# Reading a minibinder's interface with a bacterial DUF4145 domain-containing protein

Target sequence: MDTQQLTQRIDELIGLGDEALATEWSKKIAGRTKCFLDLEAFYNFRASSISFILKLFGSEHPYYKDFSQLVESAQPSCVKRGKGCLKAIKGEIEKGWLNTAKGLISADIFGDFIEMAEHLLEEGYKDAAVVITGSTLEQHLRTLAEKHGIDLEVEKNGKKIPKKADVINADLVKANVYSKLDQKSVTYWLSIRNDAAHGNYAAYNAEQARLLISAVTEFMGRVSE

Starting binder: MSRRKFSEAQSRIAQNLALSYFKEYKETGDENAKRYFESLADVLARFSEEYAEELRRKVEELQ

Predicted structure:
Amino acid sequence: MDTQQLTQRIDELIGLGDEALATEWSKKIAGRTKCFLDLEAFYNFRASSISFILKLFGSEHPYYKDFSQLVESAQPSCVKRGKGCLKAIKGEIEKGWLNTAKGLISADIFGDFIEMAEHLLEEGYKDAAVVITGSTLEQHLRTLAEKHGIDLEVEKNGKKIPKKADVINADLVKANVYSKLDQKSVTYWLSIRNDAAHGNYAAYNAEQARLLISAVTEFMGRVSE
Amino acid sequence: MSRRKFSEAQSRIAQNLALSYFKEYKETGDENAKRYFESLADVLARFSEEYAEELRRKVEELQ
Repeated sequence: MDTQQLTQRIDELIGLGDEALATEWSKKIAGRTKCFLDLEAFYNFRASSISFILKLFGSEHPYYKDFSQLVESAQPSCVKRGKGCLKAIKGEIEKGWLNTAKGLISADIFGDFIEMAEHLLEEGYKDAAVVITGSTLEQHLRTLAEKHGIDLEVEKNGKKIPKKADVINADLVKANVYSKLDQKSVTYWLSIRNDAAHGNYAAYNAEQARLLISAVTEFMGRVSE
Repeated sequence: MSRRKFSEAQSRIAQNLALSYFKEYKETGDENAKRYFESLADVLARFSEEYAEELRRKVEELQ
């Protein structure tokens, strides 16, 4: 589904919200005006919106969690909050952030990863920073592979198992997603992650860890499609 | 000696990565995946205790 199809679907969902708001009725209870919506219209808006957000982002994404929590009852304020969430998603798609979202649904993750890795370095945890960086890089490679129709699994003993990162790295180069020079860099960065995970802490110092974070960050920003 | 904790978003990133590697270890026996899981679990324990506890419960459910 391309950007225009996504934004068109979001506009349809916002329209369901407007239809629900159009059913508003009110009455005075204990001297206060209370507002209500038609239940069928509300749940049509809510269920359709949740289905779209869940399909696009999954159940662990803040967009899904926020929408589900904020749009909990058939009240005008809840529908207005739900429309606000949908408009925020639309804005991110229009900025191009979610056009790379199979790679850049991690745009929020990408910023949070950089901040987390730098935080770990500040606290004196260079090895943890390297493990986080290498693990995020590997996830990025798997996302790139999916975007380019590259299988993430191989068959072993009649069972499908995940491809190792070095195989995915090579497959991406074969598909011309990035260069052989980039392949060598990725191989090197993942080897440093392996050193960190195996306790080979003397294999690099904090400055080398900072350079690794910077280099991986540049690669992931440049190679996003 | 106060340590700045991870945000909720950062905690979820580390937890999801850890869980992904635990599943890979269970499926393939890859010792590297086990090491990545252990390292990420240690990070969570230091910077996000609630998410480290949640990770432990999720790991138990997969065994």

The site on this DUF4145 protein is mostly helical. Target Met116, Leu120, Val131 and Ile132 form a nonpolar surface, with His119, Glu123 and Tyr125 at one end and Glu138, Pro162, Arg193, Asn194 and His198 toward the other. The 63-residue binder covers it with an N-terminal loop and two helices. Any residue numbered above 63 is the target's.

Every structure here is predicted, and every outcome is inferred from those predictions rather than measured. Each trial mutates the template, meaning the best design so far.

## The binder's helices and N-terminal loop

Problem 1. Binder Ile13 rests against target Ile109 and Met116, and Ser39 against Val131. What does I13W/S39Y do?

Solution. The pair is computed to be strongly unfavorable, and no reliable placement of the binder emerges. Large rings may crowd this surface, though either mutation could be responsible.

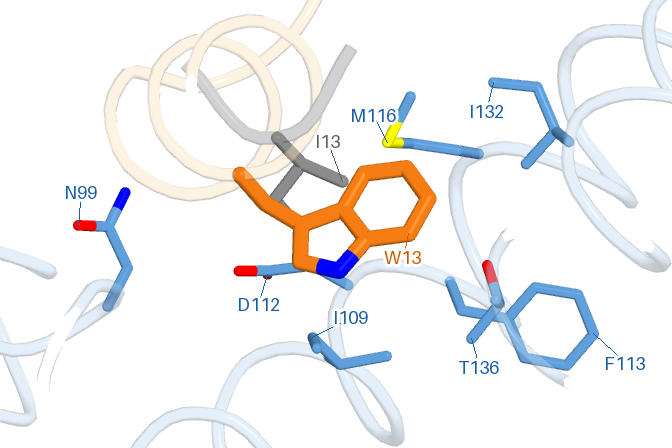
I13W is shown with the old side chain gray, the new one orange, and target residues including Ile109, Phe113 and Met116 blue. Only one of the repeated predictions is pictured each time, with dashes for its possible hydrogen bonds; the text counts only contacts that most of the models share.

Problem 2. Binder Asn32 hydrogen-bonds to target His198, while Arg46 lies against Tyr125. How does N32H/R46I fare?

Solution. It is computed to be unfavorable. His32 keeps the hydrogen bond and adds packing with Asn194 and His198, and Ile46 still meets Tyr125, so the contacts do not explain the setback.

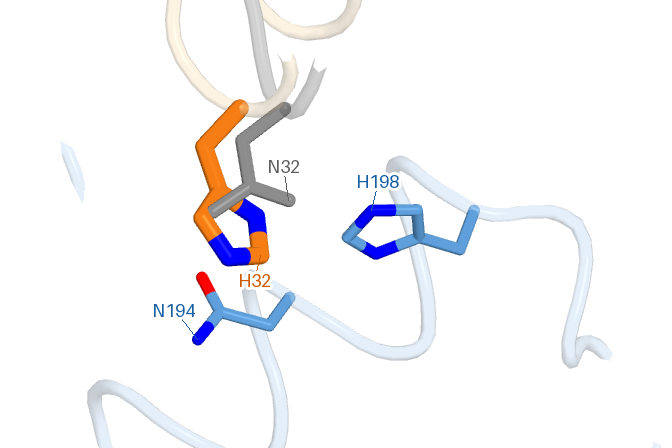
N32H appears beside target Asn194 and His198.

Problem 3. Binder Phe6 touches target Met116, His119 and Leu120, and Arg35 touches Ala197 and His198. What follows from F6Y/R35L?

Solution. The computed effect is unfavorable. Leu35 keeps both neighbors, while Tyr6 hydrogen-bonds to His119 but leaves Leu120. Binder Arg4 also loses its backbone hydrogen bond to His119, suggesting that the added hydroxyl reseats the loop.

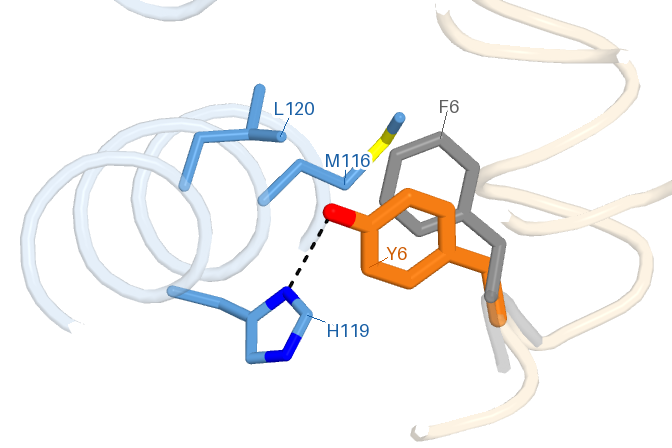
F6Y is seen near target Met116, His119 and Leu120, with the old binder laid onto the new pose.

## Around target Glu138

Problem 4. Binder Tyr21 packs against target Ser135 and Glu138 and hydrogen-bonds to Glu138 and Arg193. What if F6A/Y21E replaces both this ring and the one over Met116, His119 and Leu120?

Solution. This is computed to be highly unfavorable, leaving the binding arrangement uncertain. Alanine probably gives up loop packing, and glutamate may be repelled by Glu138.

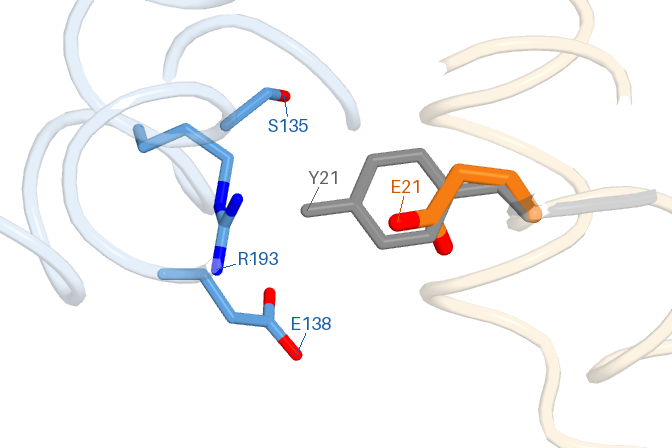
Y21E is overlaid on the template's pose beside target Ser135, Glu138 and Arg193.

Problem 5. Y21T/R46A shortens the binder side chains reaching target Glu138 and Tyr125, respectively. What is the result?

Solution. The variant is computed to be very unfavorable and has no dependable pose. Threonine retains a hydroxyl but is probably too short to bridge Glu138 and Arg193. Removing Arg46 may also contribute.

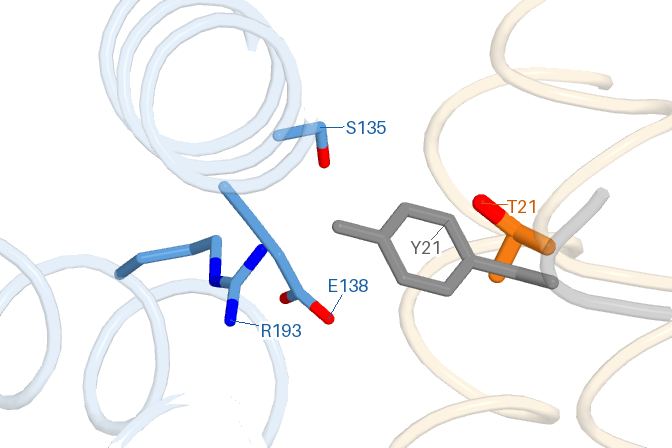
Y21T faces target Ser135, Glu138 and Arg193.

Problem 6. Binder Glu24 sits near the like charge of target Glu138, a hydrogen-bond partner of Tyr21. What happens when Y21S/E24Y moves the tyrosine one helical turn?

Solution. The move is computed to be strongly unfavorable, with no trustworthy complex to inspect. Removing the acid and supplying a ring at 24 apparently cannot make up for losing Tyr21.

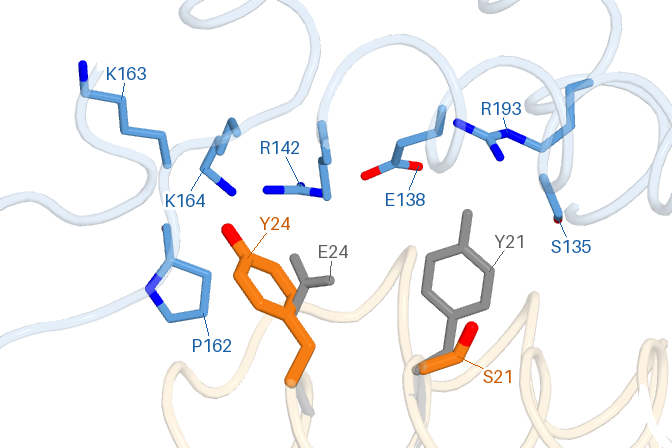
Y21S/E24Y is laid onto the template's pose near target Glu138, Pro162 and Arg193.

Problem 7. Binder Arg3 only grazes target Glu123 and Tyr125, and Glu24 remains near Glu138. How does R3Y/E24D compare?

Solution. It is computed to be markedly unfavorable, and the binder's position is unresolved. Aspartate preserves the negative charge, but that alone does not explain so large a decline.

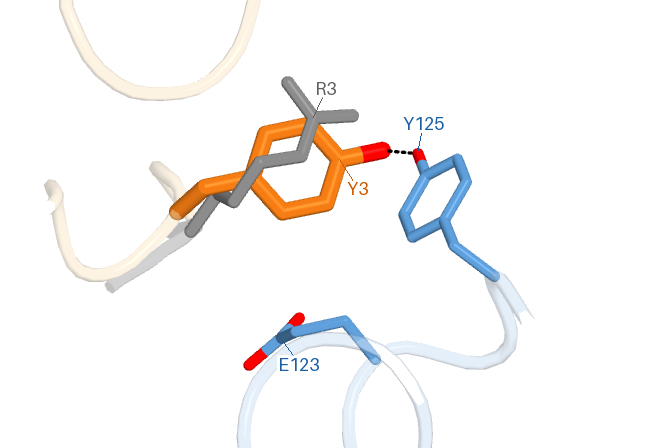
R3Y is drawn with target Glu123 and Tyr125.

## The two ends of the site

Problem 8. Binder Tyr36 hydrogen-bonds to target Arg193 and Asn194 and leans on Ala197. Phe47 nestles among target His119, Leu120, Glu123 and Tyr125. What does Y36W/F47R bring?

Solution. The computed outcome is strongly unfavorable, without a convincing pose. Arginine may put charge into a partly nonpolar hollow, and tryptophan may be too bulky.

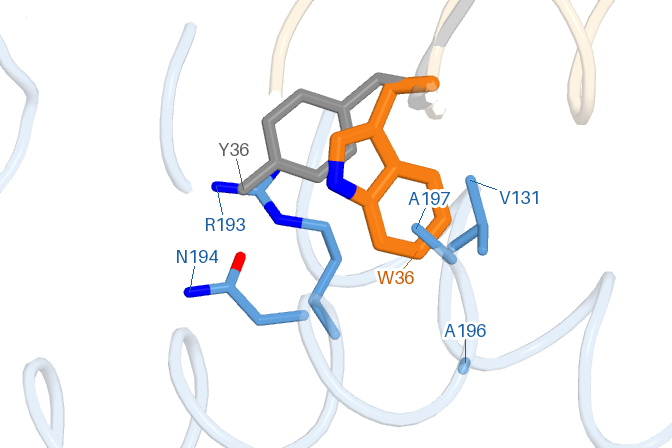
Y36W is superposed on the template's pose near target Arg193, Asn194 and Ala197.

Problem 9. Binder Arg4 meets target His119 through packing and a backbone hydrogen bond, while Glu24 neighbors Glu138. What comes of R4Y/E24M?

Solution. The pair is computed to be favorable and becomes the template. Tyr4 lies against His119, Leu120 and Glu123, and Met24 against Pro162, although binder Asp30 loses its salt bridge to Lys164. Broader packing and relief of charge repulsion could both help.

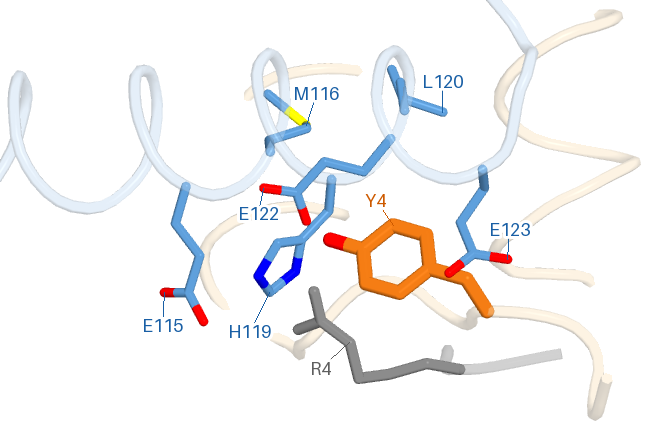
R4Y is shown with target His119, Leu120 and Glu123.

Problem 10. In this template, binder Glu27 brushes target Pro162 and Arg35 contacts His198. How does E27Y/R35Y perform?

Solution. Together they are computed to be highly unfavorable. Tyr27 finds no lasting partner, while Tyr35 touches Ala197 and His198. These contacts leave the size of the loss unexplained.

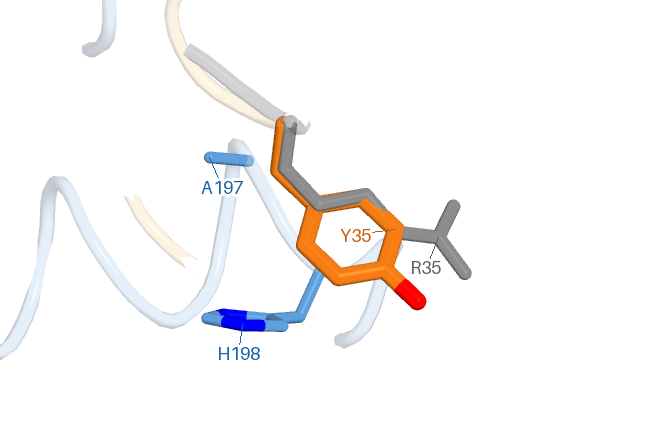
R35Y appears by target Ala197 and His198, with the old binder laid onto the new pose.

## Along the target's helical face

Problem 11. Binder Ile13 now contacts target Asp112 and Met116, and Arg35 still meets His198. What about I13M/R35A?

Solution. This change is computed to be favorable and is carried forward. Met13 packs against Phe113 and Met116, and Ala35 against Ala197, though some contacts elsewhere lapse. Flexible methionine may fit where tryptophan could not, and alanine may let the second helix settle more easily. Neither effect is isolated.

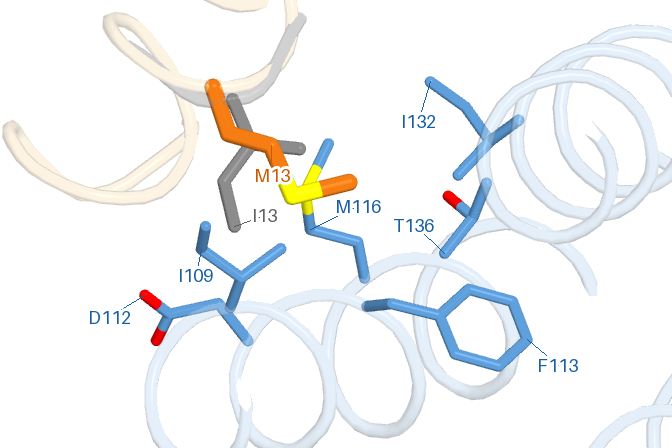
I13M sits among target Asp112, Phe113 and Met116.

Problem 12. Binder Phe6 covers target Met116 and Leu120. Ser39 touches Val131 and hydrogen-bonds to the backbone of Ala197. What does F6Y/S39A do?

Solution. Its computed effect is strongly unfavorable. Tyr6 again trades Leu120 for a hydrogen bond to His119, while Ala39 keeps Val131 but loses the backbone bond. Either the added hydroxyl or the deleted one could be costly.

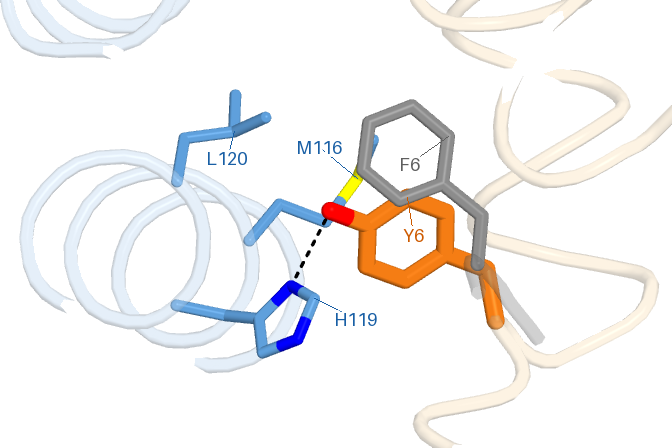
F6Y is pictured with target Met116, His119 and Leu120.

Problem 13. Binder Leu17 touches target Ser135. Tyr36 lies along Arg193, Asn194 and Ala197, hydrogen-bonding to Asn194. Where does L17F/Y36L lead?

Solution. The combination is computed to be favorable, giving a new template. Phe17 spans Ser135, Thr136 and Gln139, while Leu36 retains Arg193 and Ala197 without the hydrogen bond. Wider coverage at 17 and less bulk at 36 may seat the helices better.

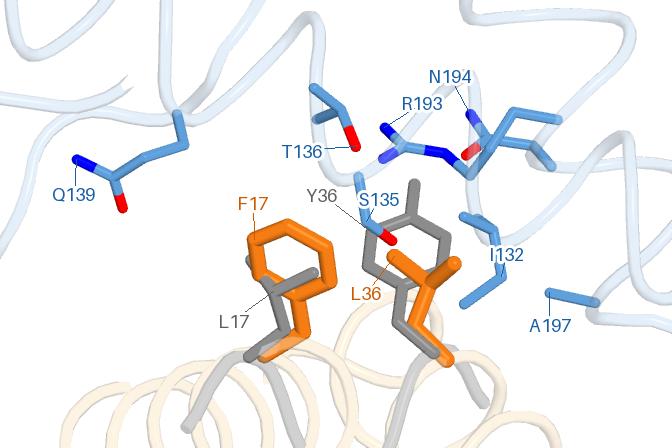
L17F/Y36L is shown with target Ser135, Thr136, Gln139, Arg193 and Ala197.

## The periphery

Problem 14. Binder Met1 has no persistent target contact, and Ala9 only skims Asp112. What is the effect of M1L/A9G?

Solution. It is computed to be roughly neutral, so the template stays. Leu1 remains unengaged and Gly9 still skims Asp112, suggesting that neither position contributes much.

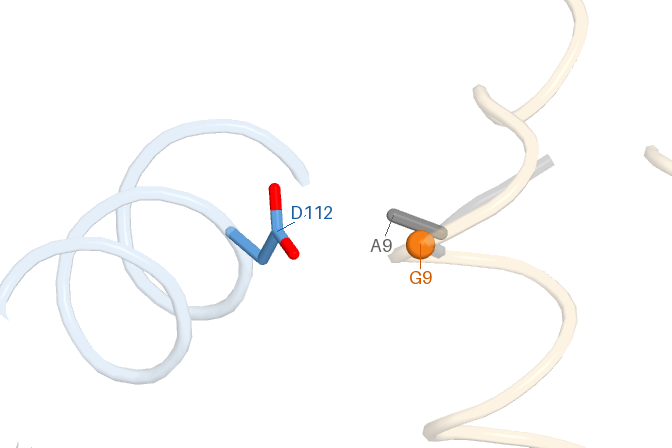
A9G lies beside target Asp112.

Problem 15. Binder Arg46 rests on target Tyr125, while Tyr51, in the third helix, has no regular target partner. How does R46G/Y51K turn out?

Solution. The pair is computed to be unfavorable. Neither new residue steadily touches the target. Glycine gives up Tyr125 and may weaken its helix, though Lys51 could also affect the fold.

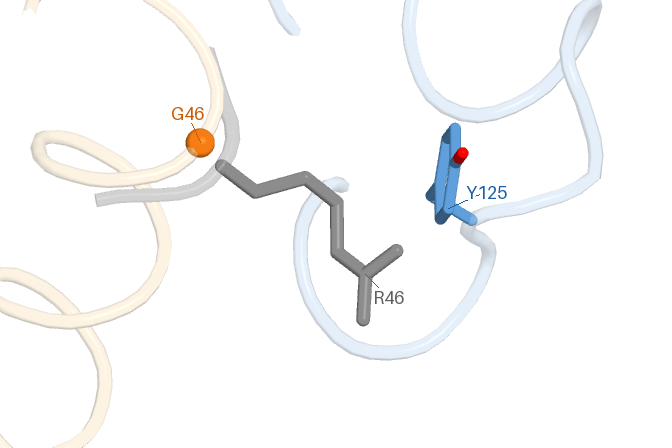
R46G is drawn beside target Tyr125.

## The whole interface

The best design comes from trial 13. It carries R4Y/I13M/L17F/E24M/R35A/Y36L and is computed to be far more favorable than the start, with a confidently predicted interface.

Final binder: MSRYKFSEAQSRMAQNFALSYFKMYKETGDENAKALFESLADVLARFSEEYAEELRRKVEELQ

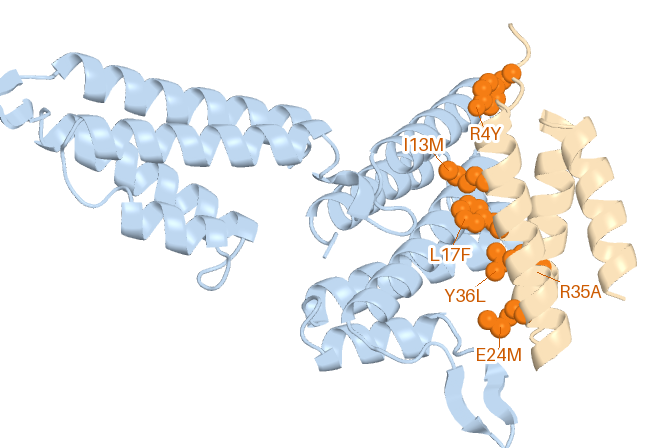
The final complex shows the target pale blue, the binder pale orange, and side chains changed from the start as orange spheres.

What does this target want? Because mutations come in pairs, preferences at single positions remain inferences. The predictions favor keeping binder Tyr21, whose hydroxyl reaches target Ser135, Glu138 and Arg193. Every variant lacking it loses a reliable pose. They also favor aromatic binder residues Tyr4, Phe6 and Phe47 around target Leu120, and retaining Arg46 against Tyr125.

On the binder's first helix, the favored combination is flexible Met13 by target Phe113, broad Phe17 over Ser135, and uncharged Met24 beside Pro162. On the second, it is small Ala35, aliphatic Leu36 and small, polar Ser39 around target Ala197, with Asn32 hydrogen-bonding to Asn194 and His198.

The predictions disfavor designs with tryptophan at binder position 13 or 36, tyrosine at 6, 35 or 39, a short side chain at 21, or arginine at 47. An extra ring or hydrogen bond appears useful only where it fits the surrounding packing.